The binder covers a patch of the thiamine biosynthesis protein ThiS, from Polyangiaceae, where strands present leucine and valine side chains, bordered by a tyrosine, several arginines and the C-terminal tail.

Target sequence: MVVIELYGVARLRAGHDHVEVEASSLGEAIQALGARCPALSPHVVEGPRLSPSYLVAVNGRHLTADPDTPLAEGDVVVLLSADAGG

Starting minibinder: PEHLPPPTEGEIERFLELIRPRAKEIIKELGLDISVDEFLNFVREEVRAGRVDMPLDILEEAESGKDPDAVGRAISAFILIFLQKLQAYKAQ

Here is the predicted structure of the unmutated complex.
């Protein structure tokens, strides 16, 4: 399981502070997030991709938006906007 | 689409003071030629101009004391994102 922690606009739209998903890549995690929280599509996520305004930090250290970024069991993905919402 | 309300000046300054110690550490760790005050002023001006949202839920969670590890991850994530924005801004 990977934990996706949500803040700001993403938290507001999703209605959750975090979700747990099974994924081995960022793209799989993002796809699962969108399936769990449909309100995030298309403004925050679309399929396996983040909207251009969004980035994640894996384990509070690795900044990425690349859907091919590998994820491991127990990773924590923090999702934040780089730009204003809307 | 939903909009976040703009933060008050007091909220902005509390958020900036919250992230200051970690921002100083990250700037040093990355070897960036950016002072912590330069970084914090950039964040302040981006938020004041409405170009970025300030995630006040991070501030609320920090002030509650509820989950310090999650707050730490969120603070680090915010700093990394906005350092990237500052570096891109300076490169244009």
């Amino acid at each position: 399981m990977v934990v996706i922690e949500l803040y700001g606009v993403a938290r507001l739209r999703a209605g959750h502070d975090h979700v747990e998903v099974e994924a081995s890549s960022l793209g799989e995690a993002i796809q699962a997030l969108g399936a769990r929280c449909p309100a995030l599509s298309p403004h925050v996520v679309e399929g396996p991709r983040l909207s251009p305004s969004y980035l994640v930090a894996v384990n509070g250290r690795h900044l990425t938006a690349d859907p091919d970024t590998p994820l491991a069991e127990g990773d924590v993905v923090v999702l934040l906007s780089a730009d204003a919402g809307g | 689409p939903e909009h976040l309300p703009p933060p008050t000046e007091g909220e902005i300054e509390r958020f900036l003071e919250l992230i200051r110690p970690r921002a100083k550490e990250i700037i040093k760790e990355l070897g960036l030629d950016i002072s912590v005050d330069e970084f914090l002023n950039f964040v302040r001006e981006e938020v004041r101009a409405g170009r970025v949202d300030m995630p006040l839920d991070i501030l609320e969670e920090a002030e509650s004391g509820k989950d310090p590890d999650a707050v730490g991850r969120a603070i680090s994530a915010f700093i990394l994102i906005f350092l990237q924005k500052l570096q891109a801004y300076k490169a244009q």

All structures and binding outcomes here are computed predictions, with nothing measured in an assay. The 92-residue binder meets ThiS through its third and fourth helices and nearby loops. Each mutant is made from the working design, the best binder so far.

Problem: Is Leu4Tyr/Glu61Asn/Arg73Ser worth synthesizing for tighter binding?

Solution: No, it is predicted to bind far worse. In the N-terminal loop, Tyr4 adds contact with target Leu12. But Asn61 gives up the salt bridge to target Arg11 and hydrogen bond to target Tyr7, and Ser73 loses the bridge to target Glu5. The lost charge pairs may outweigh the added packing.

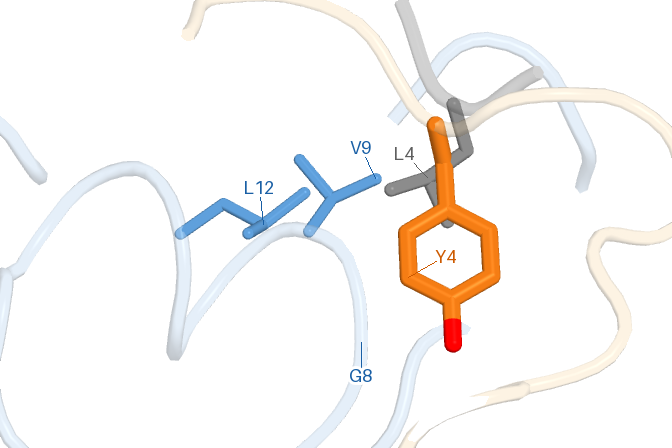
Leu4Tyr beside target Gly8, Val9 and Leu12, with the old side chain gray, the new one orange and target residues blue. Each close-up shows one of several predicted models, with close polar atoms joined by dashes; the discussion ignores those that don't recur across predictions.

Problem: Which binds more tightly, Glu2Asp/Asp57Asn/Lys85Asp or the working design?

Solution: The working design, by a wide predicted margin. Asp2 pairs with target Arg13, but neutral Asn57 loses the salt bridge to target Arg11. Asp85 loses both the bridge to target Asp83 and the hydrogen bond to target Ala82's backbone. An acid plausibly suits this acidic stretch of tail poorly.

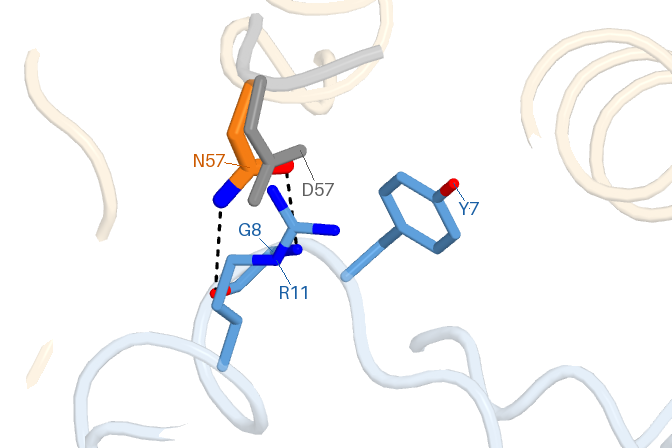
Asp57Asn with target Tyr7, Gly8 and Arg11.

Problem: How does Pro21Glu/Phe39Leu/Gln84Lys compare with the working design in affinity?

Solution: It is predicted to bind better and becomes the working design. Binder positions 21 and 39, in the first and second helices, make no lasting target contact, and Lys84 rests against target Leu63 as glutamine did. The contacts do not explain the gain.

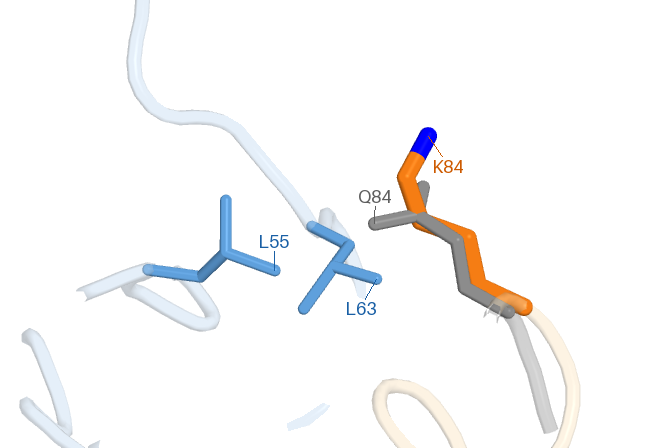
Gln84Lys with target Leu55 and Leu63.

Problem: Would His3Gly/Ser64Gln/Ile81Leu be worth making?

Solution: No, weaker binding is expected. Binder position 3 only grazes the target, and 64 stays clear. On the fourth helix, Leu81 loses isoleucine's contact with target Leu63, while binder Pro55 parts from target Leu80. Moving the side chain's branch point may disturb the fit.

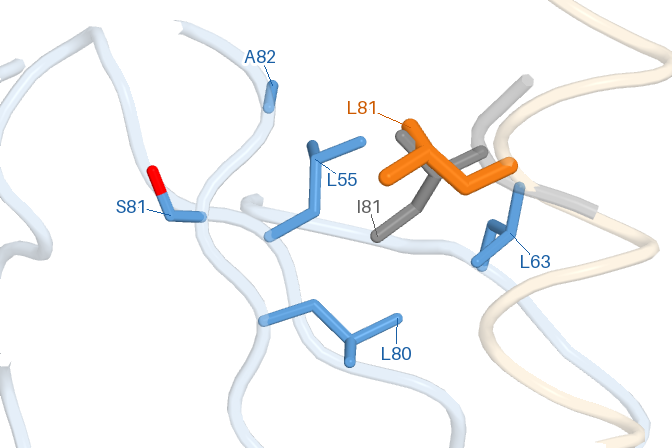
Ile81Leu with target Leu55, Leu63, Leu80 and Ala82.

Problem: Between Pro6Glu/Ser64Gln/Ile81Leu and the working design, which holds ThiS more tightly?

Solution: The prediction favors the working design. Neither Glu6 nor Gln64 engages the target. Leu81 loses target Leu63 and Leu80, and binder Pro55 again loses its packing. Suspicion falls on the mutations shared with the previous mutant, though neither is isolated here.

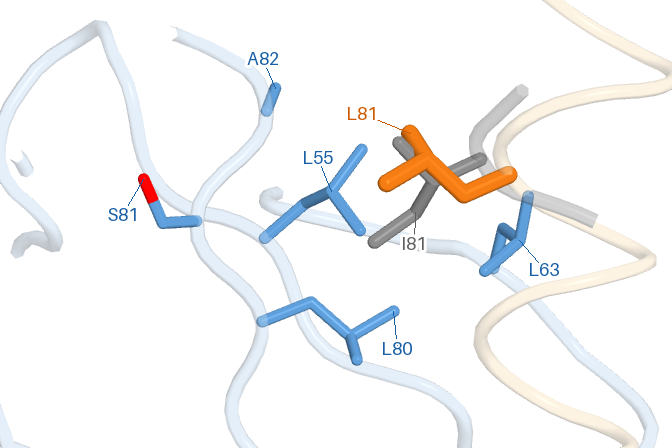
Ile81Leu among target Leu55, Leu63, Leu80 and Ala82.

Problem: Where does Glu2Lys/Leu80Tyr/Lys85Glu stand in affinity?

Solution: It is predicted to fall far short of the working design. The charge reversals break salt bridges from binder Glu2 to target Arg13 and from binder Lys85 to target Asp83. Tyr80 also trades target Leu63 for Gly60. Mismatched charges are a likely cause, though the packing may matter too.

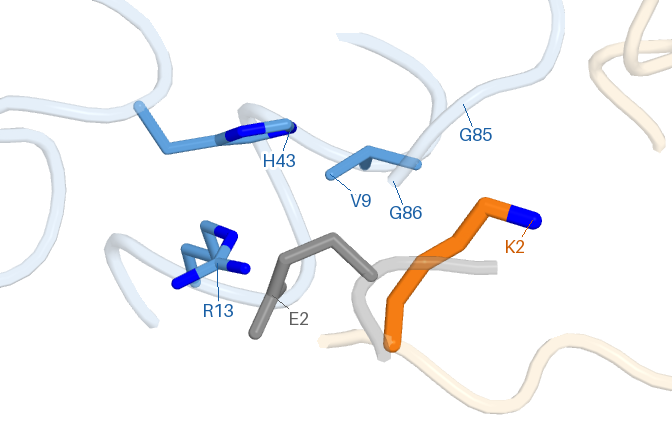
Glu2Lys with target Val9, Arg13 and Gly85.

Problem: Is Ile81Leu alone worth synthesizing?

Solution: No, its computed binding is far worse. Leucine keeps target Leu80 and Ala82 but loses target Leu55 and Leu63, and binder Pro55 again separates from target Leu80. Since the two isomers are similarly hydrophobic, shape appears to be the difficulty in this background.

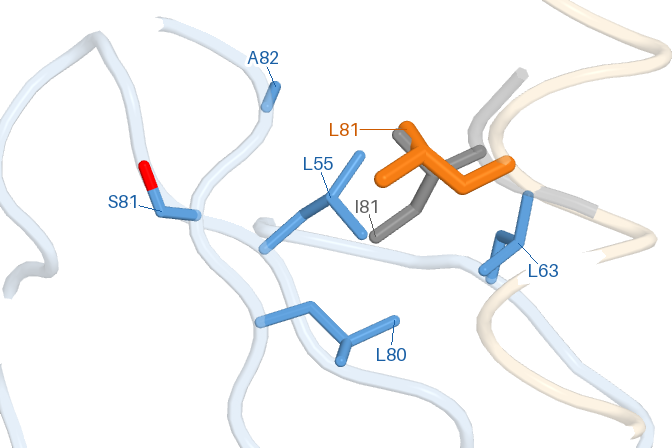
Ile81Leu against target Leu55, Leu63, Leu80 and Ala82.

Problem: Compare Pro55Val with the working design: which binds more tightly?

Solution: The mutant does in the prediction, and it is carried forward. Val55, in the third helix, gives up proline's contact with target Leu80. Elsewhere, binder Asp53 gains packing with target Gly8 and a hydrogen bond to target Val9's backbone, and binder Leu4 reaches target Leu12. Some contacts lapse, including binder Asp57's bridge to target Arg11. Removing proline's backbone constraint may let the neighboring loop settle better.

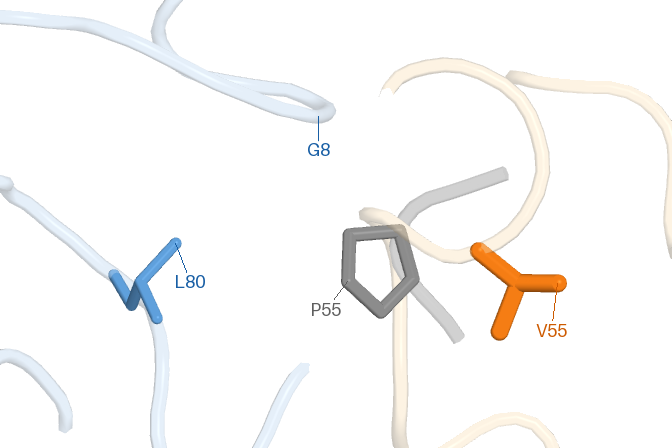
Pro55Val with target Gly8 and Leu80.

Problem: With Val55 in place, how does Ile81Leu compare in affinity?

Solution: It closely matches the working design in predicted binding. Leu81 still loses target Leu63, but keeps target Leu55, Leu80 and Ala82, while binder Asp57 regains its bridge to target Arg11. The cost of a mutation can depend on its background: with valine at 55, this one is tolerated.

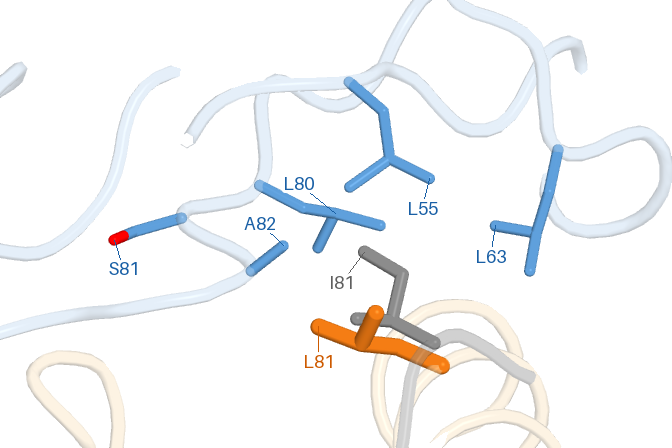
Ile81Leu beside target Leu55, Leu63, Leu80 and Ala82.

Problem: Does His3Gly/Leu80Phe/Ile81Leu merit synthesis?

Solution: Yes, it is expected to bind more tightly and becomes the working design. Gly3 merely brushes target Leu12. Phe80 lies against target Arg61 and Leu63, as leucine did, while Leu81 covers target Leu55 and Leu80. Binder Glu29 gains a salt bridge to target Arg61, and binder Ser76 a hydrogen bond to target Gly60's backbone. A broad aromatic ring may suit the arginine and leucine, but no single mutation can take the credit.

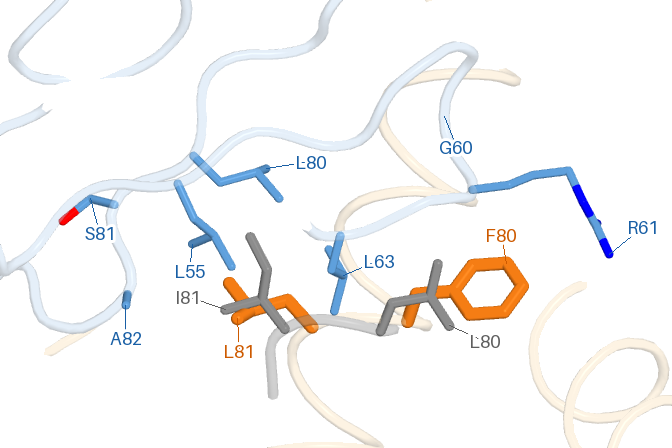
Ile81Leu and Leu80Phe with target Leu55, Arg61, Leu63 and Leu80.

Problem: Which is the tighter binder, Leu4Val/Asp57Glu/Ala77Asn or the working design?

Solution: The working design is predicted to be much tighter. The mutant cannot be placed reliably, so only the old contacts guide us. Binder Leu4 lies on target Gly8, Val9 and Leu12, Asp57 pairs with target Arg11, and Ala77 nestles against target Gly60, Val78 and Leu80. That close approach may leave no room for asparagine.

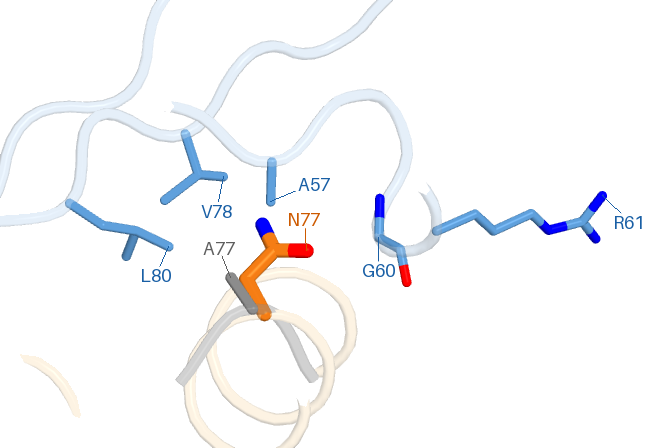
Ala77Asn with target Gly60, Val78 and Leu80.

Problem: How does Ala70Ser compare in affinity?

Solution: Its predicted binding is about the same, so Ala70 stays. Alanine, on the fourth helix, only skims target Glu5 and Tyr7, whereas serine hydrogen bonds to both. Such bonds may simply repay the cost of displacing water.

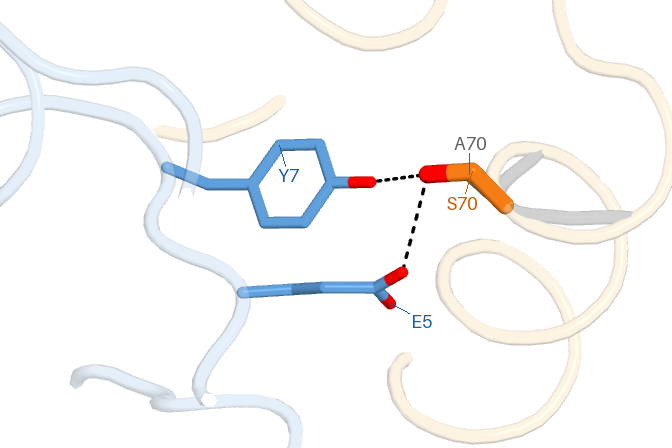
Ala70Ser with target Glu5 and Tyr7.

Problem: If tighter binding is the goal, should we make Glu61Ile/Leu81Tyr/Lys85Ala?

Solution: No, it is modelled as weaker. Tyr81 adds contact with target Leu63 and Ala82, but Ile61 cannot pair with target Arg11, and Ala85 loses the hydrogen bond to target Ala82. The binder's loops shed contacts too. Wider packing seemingly fails to cover these losses.

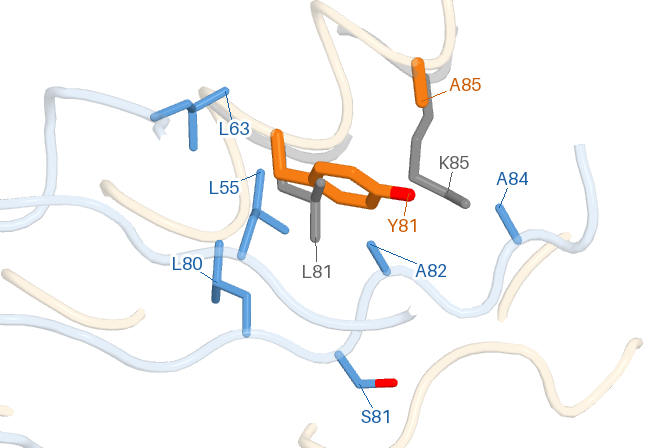
Leu81Tyr and Lys85Ala with target Leu55, Leu63, Leu80 and Ala82.

Problem: Set Ala70Phe/Ala77Glu/Lys85Leu against the working design: which binds more tightly?

Solution: The working design, by a large computed margin. No dependable arrangement emerges for the mutant. Glutamate could force a charge against target Val78 and Leu80, where binder Ala77 fits closely. Phe70 also adds bulk, and the Leu85 side chain cannot hydrogen bond, so the cause remains uncertain.

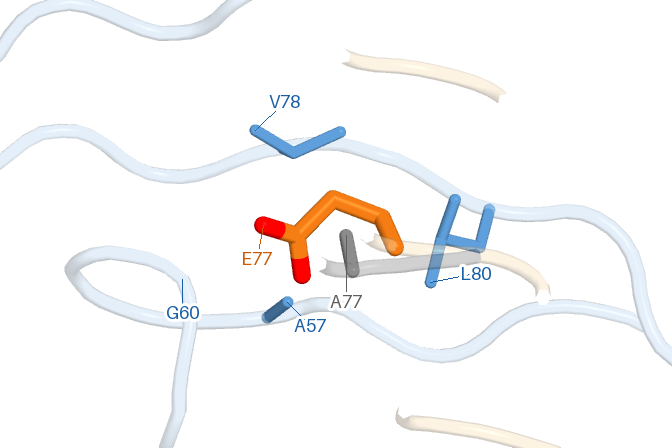
Ala77Glu with target Ala57, Gly60, Val78 and Leu80.

Problem: How does the affinity of Pro1Val/Leu4Met/Glu61Trp compare?

Solution: It falls short of the working design in the prediction. Val1 is out of steady contact, and Met4 loses target Val9. Trp61 replaces a like-charge encounter with target Asp17 by packing, but forfeits the bridge to target Arg11, while binder Ile58 leaves target Tyr7. The acid at 61 may be worth more than its repulsion costs.

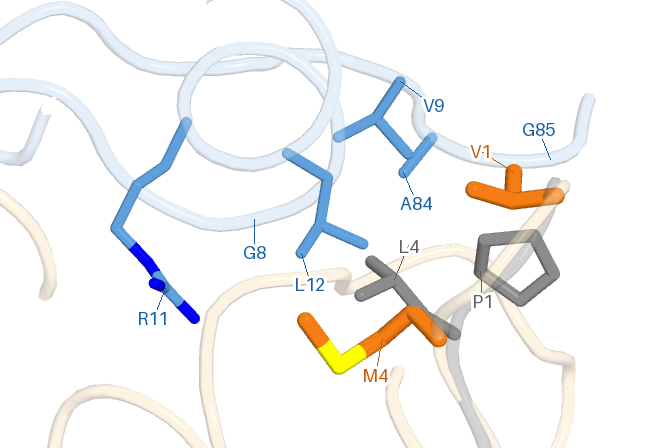
Leu4Met and Pro1Val with target Gly8, Val9, Leu12 and Ala84.

Problem: Is Leu4Tyr/Ala70Asn/Ala74Arg a candidate for synthesis?

Solution: No, far weaker binding is predicted, with no trustworthy placement on the target. In the working design, binder Ala74 sits against target Tyr7, where a long, charged arginine might not fit. Its effect cannot be separated from those of Tyr4 and Asn70.

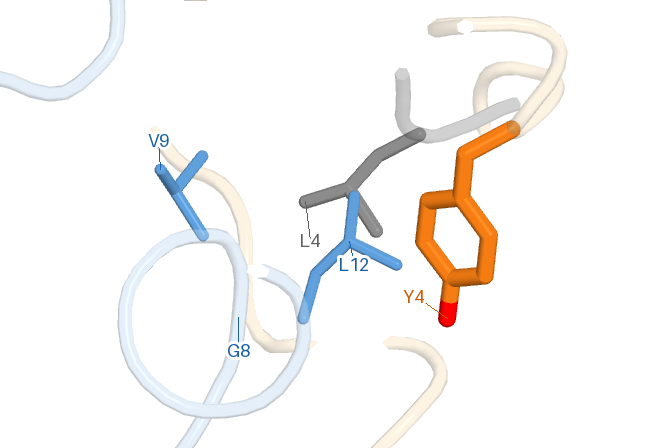
Leu4Tyr, laid onto the working design's pose, with target Gly8, Val9 and Leu12.

Problem: Which grips the target better, Glu2Asp/Asp53Glu/Arg73Glu or the working design?

Solution: The working design is expected to, by far. Asp2 keeps the bridge to target Arg13, and Glu53 even adds a hydrogen bond to target Ser81. However, Glu73 loses arginine's bridge to target Glu5, and binder Glu29 parts from target Arg61. The charge reversal is a reasonable suspect, since the mutant containing Arg73Ser also fares much worse.

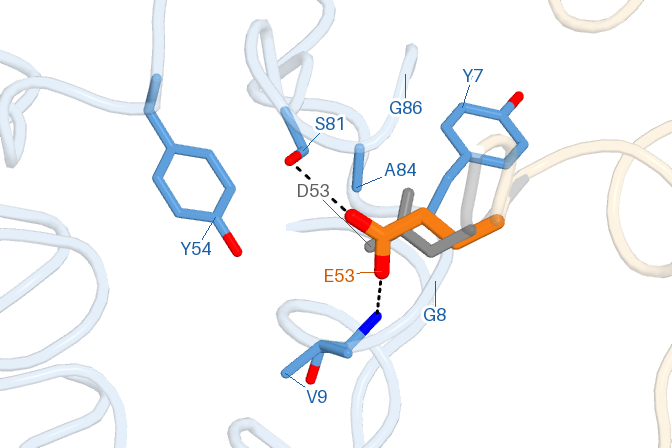
Asp53Glu with target Gly8, Val9, Ser81 and Ala84.

Problem: What does Asp53Phe do to affinity?

Solution: It lowers predicted affinity. The ring still touches target Val9 and Ala84, but loses target Gly8 and cannot hydrogen bond to target Val9's backbone. Binder Arg51 also loses its backbone bond to target Ala84. This loop position seems to need a polar partner for the target's backbone.

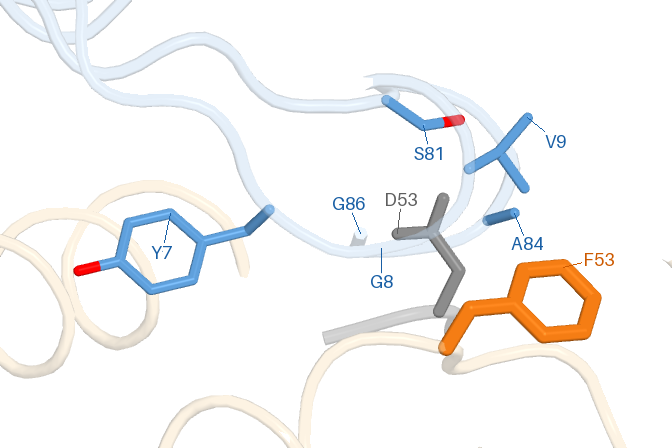
Asp53Phe with target Gly8, Val9 and Ala84.

Problem: Is Arg22Tyr worth making for tighter binding?

Solution: Probably not, as predicted binding looks unchanged, and Arg22 stays. Tyrosine removes a first-helix positive charge near target Arg61 but finds no lasting contact itself. That repulsion is presumably mild.

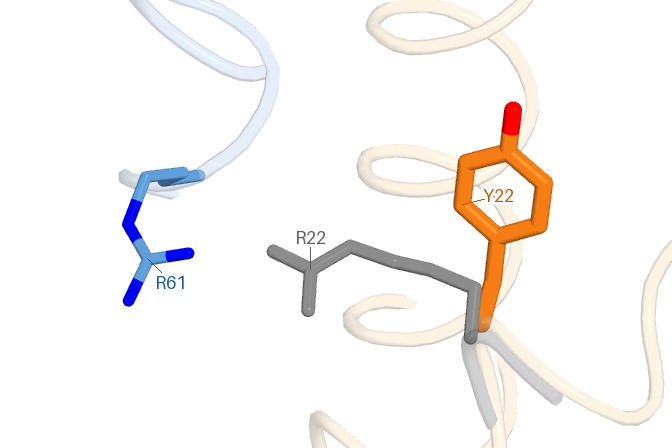
Arg22Tyr with target Arg61.

The best design overall carries Pro21Glu/Phe39Leu/Gln84Lys, Pro55Val and His3Gly/Leu80Phe/Ile81Leu. It is predicted to bind far better than the start, with a confidently modelled interface.

Final sequence: PEGLPPPTEGEIERFLELIRERAKEIIKELGLDISVDELLNFVREEVRAGRVDMVLDILEEAESGKDPDAVGRAISAFIFLFLKKLQAYKAQ

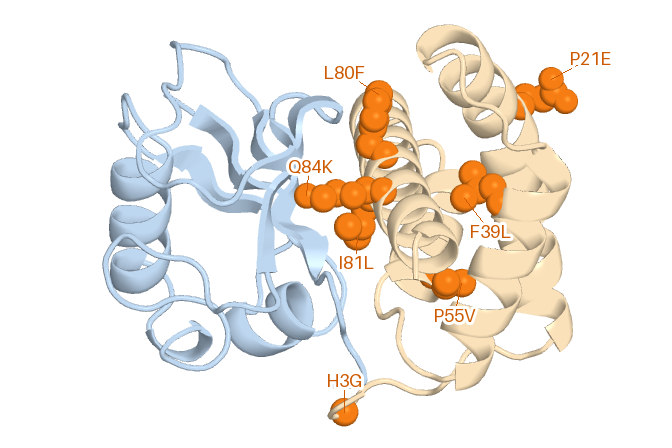
The whole final complex, with the target pale blue, the binder pale orange and side chains that differ from the start as orange spheres.

What, then, does ThiS want from a binder? The predictions favor a fourth helix with small residues where it approaches closely, Ala74 against target Tyr7 and Ala77 against target Gly60, Val78 and Leu80. Larger hydrophobic residues follow, Phe80 over target Arg61 and Leu63, and Leu81 over target Leu55 and Leu80. That leucine is tolerated only once valine replaces binder Pro55.

Around this core, they favor complementary charges: binder Glu2 with target Arg13, Glu29 with target Arg61, Asp57 and Glu61 with target Arg11, and Arg73 with target Glu5. Binder Asp53 and Lys85 hydrogen bond to the target's backbone, and Leu4 covers target Val9 and Leu12.

The predictions discourage phenylalanine at binder position 53 and, on the evidence of combined mutations only, bulk at 74 or 77 and lost or reversed charges at 61, 73 and 85. An added hydrogen bond or a removed repulsion does not by itself ensure tighter predicted binding.